The target is the pyridoxine 5'-phosphate oxidase dimerisation C-terminal domain-containing protein from Spongiibacter; the sequence used may be one domain of it: MYSILSRAKVKHLWSGRLGEESTMGHTARQKTGRTAMIAQHDKPLQALREHYQQAMTEGDAAAKTCTLATVENGELSLRTLVLRELAERGPVIFINDSSPKWRALMTGGHSELLLFWPSQMRQYRLRGAWQLLEEDEMRRHWQHKPDGSKWLDHYYAQCQPQSSELADEDDLAAGIDDLRRAHTADDIPFSPNARGLRLQVDWLEHWSASPDGLHRRYRYQRDRAGQWRHQCLVP
The binder is a nanobody, its residues numbered sequentially along the chain, and it starts as: QVQLQESGGGLVQAGGSLRLSCAASGNIDDIQYSGWYRQAPGKEREFVAGIVEDVPFYADSVKGRFTISRDNAKNTVYLQMNSLKPEDTAVYYCAARLLSESSLYWGQGTQVTVSS

Co-folded model of the target and the binder:
């Protein structure tokens, strides 16, 4: 159901939308939408961050996660990850270095990060180079990580690697309980095996629903001079 | 940019050992990832071993037999290959990826031949 906007917004009003409408004000909305799209084309990463902030402000739970696609040995894998940050320097995820996806990203395999925000009916696909976070930045993110996730990182390091087989489904809870009992300090210590990665985005696609039914799809690629070029794509 | 030069290949009997070296020059402070790959005749180049911030990782086929290590003072990455098998016969390539780059830089390769 794409009833995110009120029926009054069915007048095809969209601060980034393009289209023709027979009601009063169509020309102004088209000009405003065209101006917003021109600004988006010049600075697509800034537009991405602004749409992200809107999703967070609107309480869109999907804004807290992302989907990562990786390829290893010709085999495609997808999974949902927590999106730890989406700021000026690019999106941040954490991956345990015991996982197959760590190997895929580090060895130069193809990857793509997908963001979808139902509150806006908006999708972003991102590609680029992955860069390891520095230790001080990893420790800062660790401070904000939920306790359950911190214990999982220690379980991966001390008990079983991520994605390995559990002989009994109760072994995970038991192993975490053992780790908790062996640890009596107030804080869960930093686990360096939980690696932070930042995507240096140089390619992205932006898809958005439009009230006029003509959905918009744009592709952006950064050239060697650092300028963004765009293409309008058939949706 | 980096330049990579492999050495240490050769002929060895099954069960033997070899140590490959990969010397790096150029923008070596920007290297984020170093690795070894191999290509047997008629096959695609495949991953063998890699190292990131002194944490090594390996392909399943070589785990326990091969060890990757790095000497930062010499800007050199090593592959110690033990318990060699005829199926390890290949041209071995050194690779590196620089900070904020998605493509690998490649060495010219060194032949390893394991006779039965």
């Amino acid at each position: 159901m794409y009833s995110i906007l009120s029926r009054a917004k069915v007048k095809h009003l969209w601060s980034g939308r393009l289209g023709e409408e027979s009601t009063m004000g169509h020309t102004a909305r088209q000009k405003t939408g065209r101006t917003a799209m021109i600004a988006q084309h010049d600075k697509p990463l800034q537009a991405l961050r602004e749409h992200y902030q809107q999703a967070m402000t609107e309480g869109d739970a999907a804004a807290k996660t992302c989907t990562l696609a990786t390829v290893e040995n010709g085999e495609l894998s997808l999974r949902t990850l927590v999106l730890r940050e989406l700021a000026e320097r690019g999106p941040v995820i954490f991956i345990n270095d015991s996982s197959p996806k760590w190997r895929a990203l580090m060895t130069g395999g193809h990857s793509e990060l997908l963001l979808f925000w139902p509150s806006q009916m908006r999708q972003y696909r991102l590609r680029g180079a992955w860069q390891l976070l520095e230790e001080d930045e990893m420790r800062r993110h660790w401070q904000h990580k939920p306790d359950g996730s911190k214990w999982l990182d220690h379980y991966y390091a001390q008990c079983q690697p991520q994605s390995s087989e559990l002989a009994d489904e109760d072994d995970l809870a038991a192993g975490i309980d053992d780790l908790r009992r062996a640890h009596t300090a107030d804080d869960i210590p930093f686990s360096p095996n939980a690696r932070g990665l930042r995507l240096q985005v140089d390619w992205l696609e932006h898809w958005s629903a439009s009230p006029d039914g003509l959905h918009r799809r744009y592709r952006y690629q950064r050239d060697r001079a650092g300028q963004w070029r765009h293409q309008c794509l058939v949706p | 940019q980096v330049q990579l030069q492999e050495s240490g290949g050769g002929l060895v009997q099954a069960g033997g050992s070899l140590r490959l070296s990969c010397a790096a020059s150029g923008n070596i402070d920007d290297i984020q990832y170093s690795g070894w790959y191999r290509q047997a005749p008629g096959k695609e180049r495949e991953f063998v071993a890699g190292i990131v911030e002194d944490v090594p990782f390996y392909a399943d086929s070589v785990k326990g037999r091969f060890t990757i290590s790095r000497d930062n003072a010499k800007n050199t990455v090593y592959l110690q290959m033990n318990s060699l098998k005829p199926e390890d016969t290949a041209v071995y390539y050194c690779a590196a990826r620089l900070l904020s780059e998605s493509s690998l830089y490649w060495g010219q390769g060194t032949q390893v031949t394991v006779s039965s």
Nothing here has been measured in a laboratory: the structures are computed, and each edit's effect is called from a structure prediction model's own rating of the interface.

Trial 1: R97S

R97 sits in CDR3, the third binding loop of the nanobody. The edit replaces its long, positively charged side chain with serine, which is short and neutral. The model cannot place the starting binder on the target with any confidence, so no contacts can be credited to R97 yet.

The predicted effect is negative, and R97 stays in the working design. S97 has no trustworthy placement either. The loss of charge and reach may be what hurts, but no modelled contact is there to confirm it.

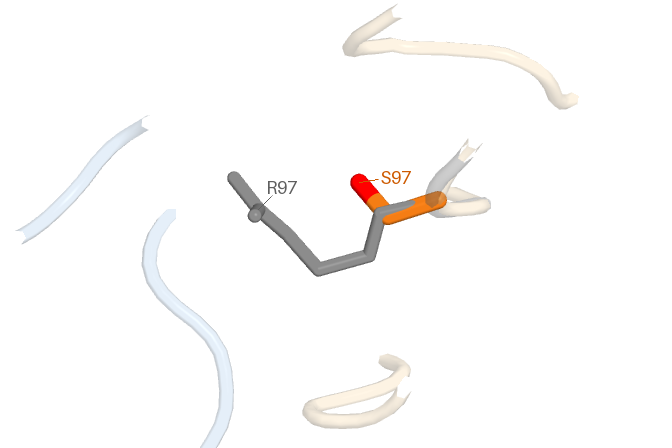
R97S, with the old binder laid onto the new pose, the old side chain in gray and the new one in orange; target residues are colored blue in these close-ups, but none is close enough to be drawn here. These views use one predicted model apiece and draw its polar contacts as dashes; only those that persist from model to model count as bonds in the text.

Trial 2: Y33G

Y33 belongs to CDR1, the first binding loop. Tyrosine offers a large aromatic ring with a hydroxyl group; glycine has no side chain beyond a hydrogen. As before, the working design has no reliable pose, so the partners of Y33 are unknown.

In silico, Y33G underperforms the working design, and Y33 is kept. The new residue's surroundings are just as uncertain. A plausible reading is that the binder misses the bulk of the ring.

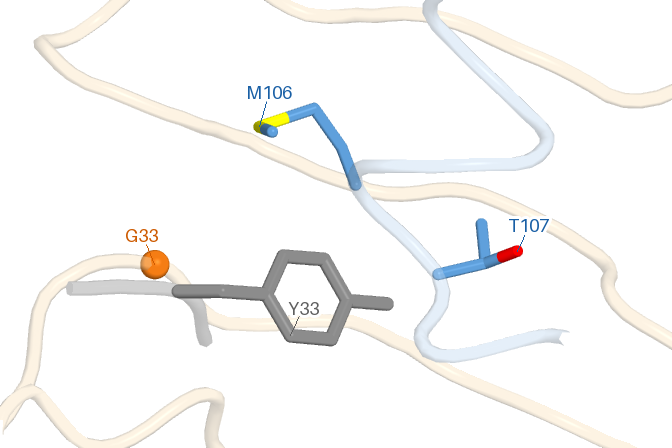
Y33G, drawn with target residues M106 and T107.

Trial 3: Y33W

The same CDR1 position now receives tryptophan, which keeps an aromatic side chain but makes it larger. Y33 still has no contacts that can be trusted.

The modelled interaction gets weaker, so the edit is dropped. W33 gains no dependable pose. Since this side chain is aromatic, aromaticity alone does not seem to be enough here; the extra size may be a burden.

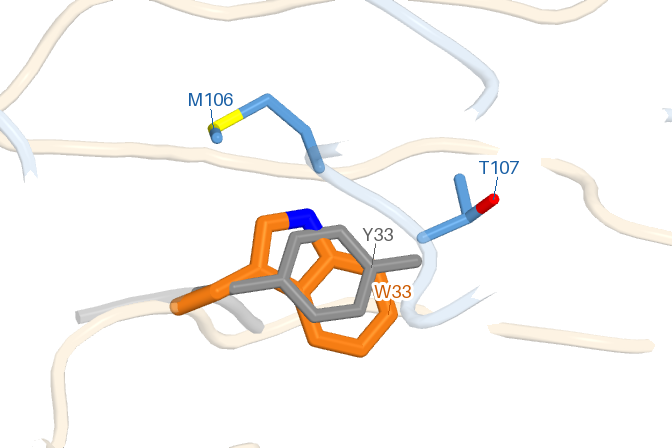
Y33W, drawn with target residues M106 and T107.

Trial 4: E101P

E101 lies in CDR3 and carries a negative charge. Proline is neutral and makes the backbone more rigid. What E101 does at the interface cannot be read from the working design, whose placement remains uncertain.

E101P is predicted to be harmful, and E101 remains. The model is no surer of where P101 sits. Losing the negative charge could contribute, though no contact shows how.

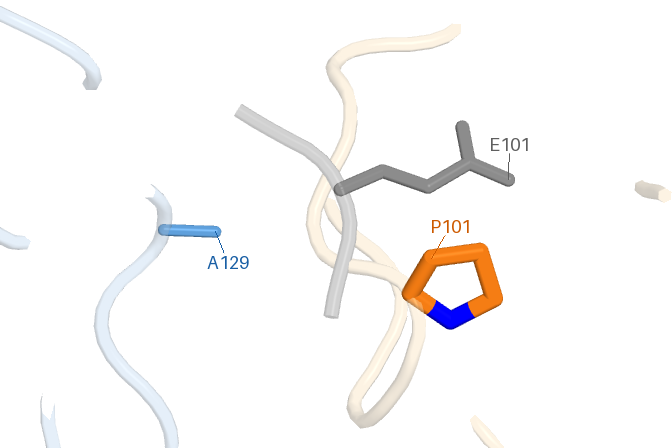
E101P, drawn with target residue A129.

Trial 5: Y33L

Here Y33 gives way to leucine, which is greasy like an aromatic ring but smaller and not aromatic. The tyrosine's own contacts are still undefined.

This edit is expected to reduce affinity, and the working design keeps its tyrosine. L33 finds no confident place on the target. One inference is that greasiness without an aromatic ring does not satisfy this position.

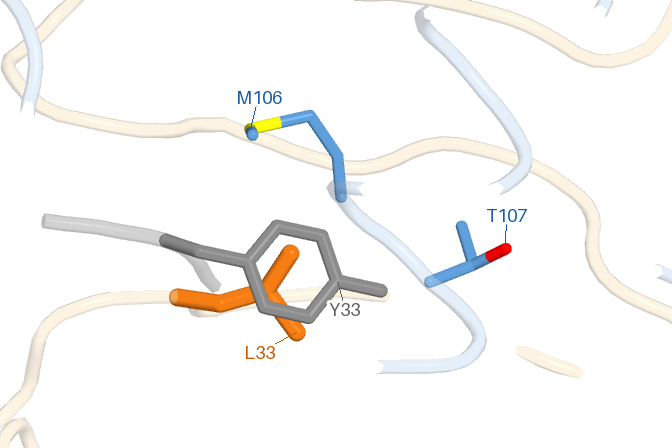
Y33L, drawn with target residues M106 and T107.

Trial 6: L104Y

L104 is near the end of CDR3. The edit exchanges a medium-sized, greasy side chain for a larger aromatic one bearing a polar hydroxyl. No reliable contacts are known for L104.

The working design outperforms the edited one in silico, so L104 is retained. Y104 is not confidently placed. The added size or polarity may be unwelcome, but the model offers no contact to support either idea.

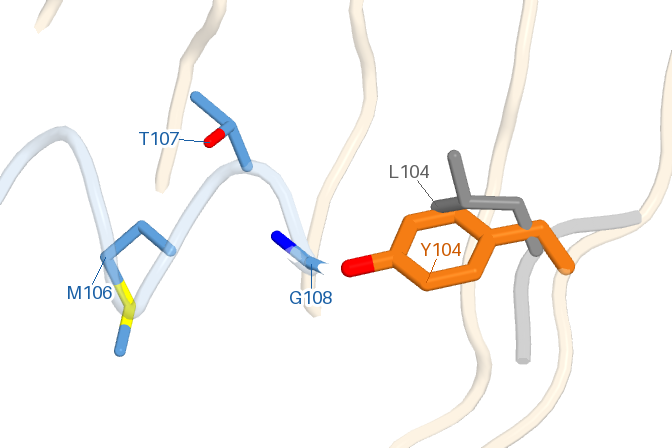
L104Y, drawn with target residues M106, T107 and G108.

Trial 7: L99I

L99 is another CDR3 residue without a dependable pose. Isoleucine has the same atoms as leucine, arranged with the branch closer to the backbone, so greasiness and overall size hardly change.

The modelled interaction gets stronger, and L99I is carried forward. I99 now rests against Q131, on a strand of the target. The different shape may suit the spot better, but that single contact does not explain why so small a change helps.

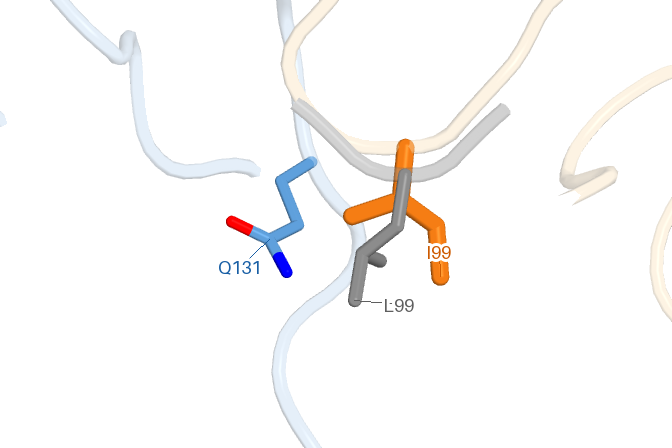
L99I, drawn with target residue Q131.

Trial 8: E53R

E53 sits in CDR2, the second binding loop. In the working design it lies against L132 and forms a salt bridge with R195 of the target. Arginine reverses its charge from negative to positive.

E53R is expected to enhance affinity and joins the working design. R53 gives up the partnership with R195 but forms a salt bridge with the target's E134. Its side chain also hydrogen-bonds to the backbone of L132 and L133, and it still lies against L132. Elsewhere, the binder's Q32 gains hydrogen bonds to the backbone of W130 and L132 and contact with Q131. The charge reversal fits the change of partner, from a basic target residue to an acidic one.

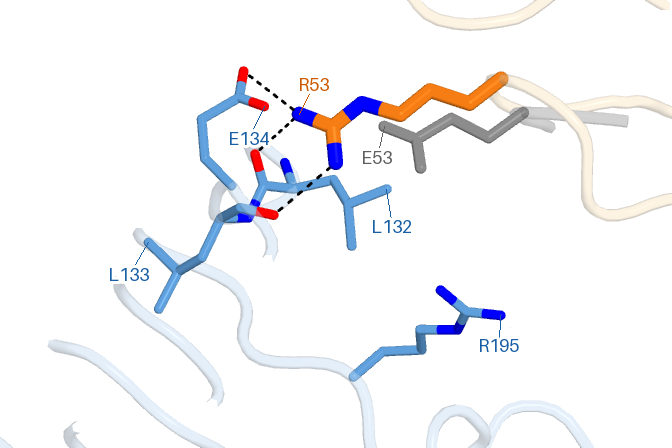
E53R, drawn with target residues L132, L133, E134 and R195.

Trial 9: F57H

F57, also in CDR2, presses its aromatic ring against W102, R103 and T107 on a helix of the target. Histidine keeps a ring, but a smaller and more polar one.

The predicted effect is strongly negative, and F57 stays. With H57 in place, the model loses its confident pose altogether. Histidine is probably too small or too polar to replace the greasy surface that phenylalanine provides.

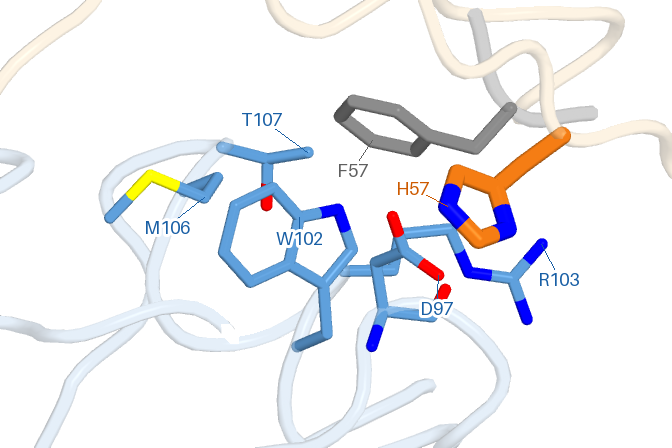
F57H, drawn with target residues D97, W102, R103, M106 and T107.

Trial 10: Y33F

CDR1 position 33 returns, now within a defined pose: Y33 lies against M106 and T107 of the target helix. Phenylalanine keeps the aromatic ring and removes only the hydroxyl.

Y33F is predicted to be helpful, and the working design takes it up. F33 touches the same two residues, so the contacts themselves do not account for the gain. A less polar ring may simply be more at home beside M106.

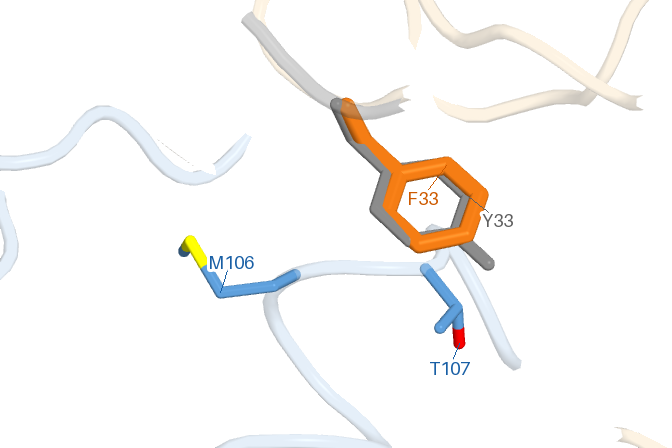
Y33F, drawn with target residues M106 and T107.

Trial 11: S102T

S102, in CDR3, only grazes G108, G128 and A129 of the target. Threonine keeps the hydroxyl and adds a methyl group.

In silico, the edited binder outperforms its predecessor, and S102T is kept. T102 now sits snugly against A129, as might be expected from the extra methyl. Nearby, the binder's S100 gains a hydrogen bond to Q200, which may share in the improvement.

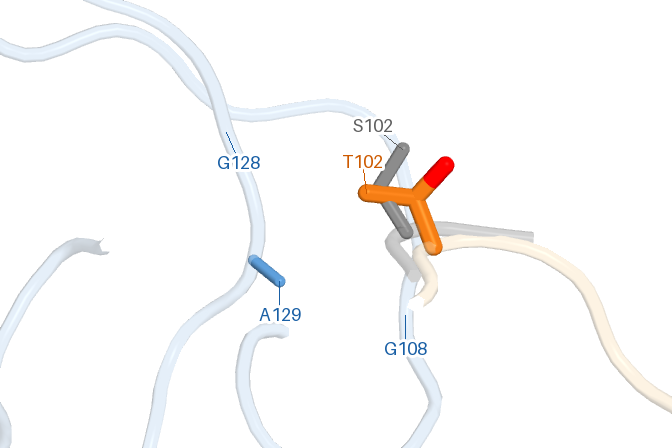
S102T, drawn with target residues G108, G128 and A129.

Trial 12: V52Q

V52, in CDR2, nestles against three greasy target residues: W102, M106 and L132. Glutamine is longer and ends in a polar amide.

The modelled interaction becomes much weaker, and V52 is restored. The binder shifts to a different pose, in which Q52 makes only glancing contact with G108, G109, G128, A129 and W130. A polar side chain is likely a poor match for the greasy surroundings that valine occupies.

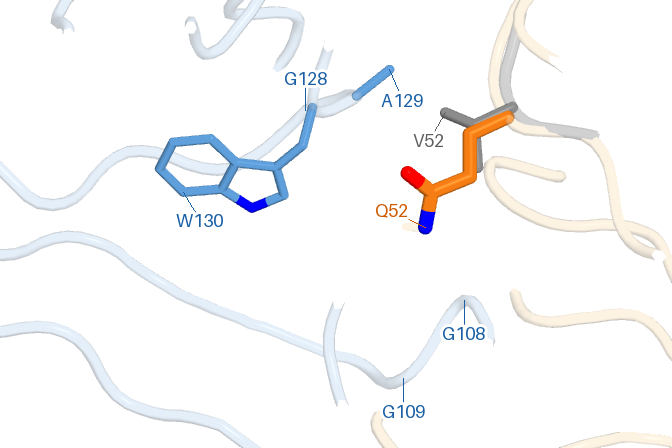
V52Q, with the old binder laid onto the new pose, drawn with target residues G108, G109, G128, A129 and W130.

Trial 13: Q32L

Q32, in CDR1, uses its side chain to hydrogen-bond to the backbone of W130 and L132, and it also lies against Q131. Leucine is similar in bulk but has no polar group.

Q32L is predicted to be severely harmful, so the working design keeps Q32. No confident pose survives the edit. Leucine's side chain cannot form hydrogen bonds, which probably leaves the strand's backbone without its partner.

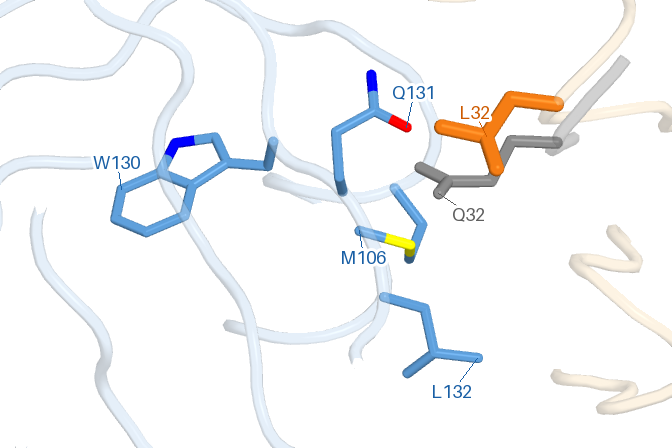
Q32L, drawn with target residues M106, W130, Q131 and L132.

Trial 14: E101V

E101 now has a visible role, though a slim one: it just brushes A129. Valine removes the negative charge and is smaller and greasy.

The edit is expected to reduce affinity greatly, and E101 stays. V101 brushes A129 just as lightly, so its own contacts do not explain the drop. The losses appear elsewhere: V55 no longer rests against D97, the hydrogen bond from I99's backbone to Q131 disappears, and so does the one from S100 to Q200.

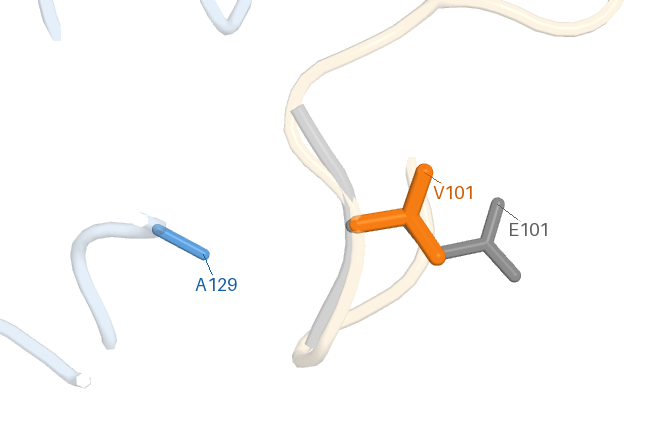
E101V, drawn with target residue A129.

The best design overall carries L99I, E53R, Y33F and S102T, and is predicted to be far better than the starting binder, with a confident interface: QVQLQESGGGLVQAGGSLRLSCAASGNIDDIQFSGWYRQAPGKEREFVAGIVRDVPFYADSVKGRFTISRDNAKNTVYLQMNSLKPEDTAVYYCAARLISETSLYWGQGTQVTVSS

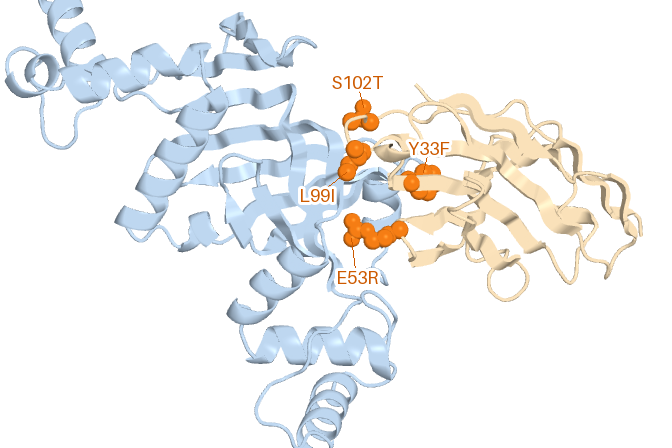
The whole final complex, with the target in pale blue, the binder in pale orange and the side chains that differ from the start as orange spheres.

What this target wants from a binder

The predictions favor greasy side chains over the target helix around W102, R103, M106 and T107. F57 and V52 both lie here, and a more polar replacement at either is strongly disfavored. Position 33 favors a phenylalanine ring: tyrosine is second to it, while glycine, leucine and tryptophan all fared worse than tyrosine, though before a confident pose existed. F47 and V55 also line this region, but neither was varied.

Along the strand from W130 to L132, the predictions favor a side chain that can hydrogen-bond to the backbone. Q32 does this, and greasy leucine is a poor substitute. At position 53, a positive charge suits the neighboring E134 better than the original negative charge suited R195.

In CDR3, isoleucine at 99 and threonine at 102 are favored, with small gains in shape or bulk the likely reason. R97 is best kept: in the final model its side chain hydrogen-bonds to the backbone of M106 and W130, although serine was tried only before that pose appeared. E101 is also best left alone, since both proline and valine are disfavored, for reasons its slight contact with A129 does not reveal. Tyrosine at 104 is disfavored too, again without a clear cause.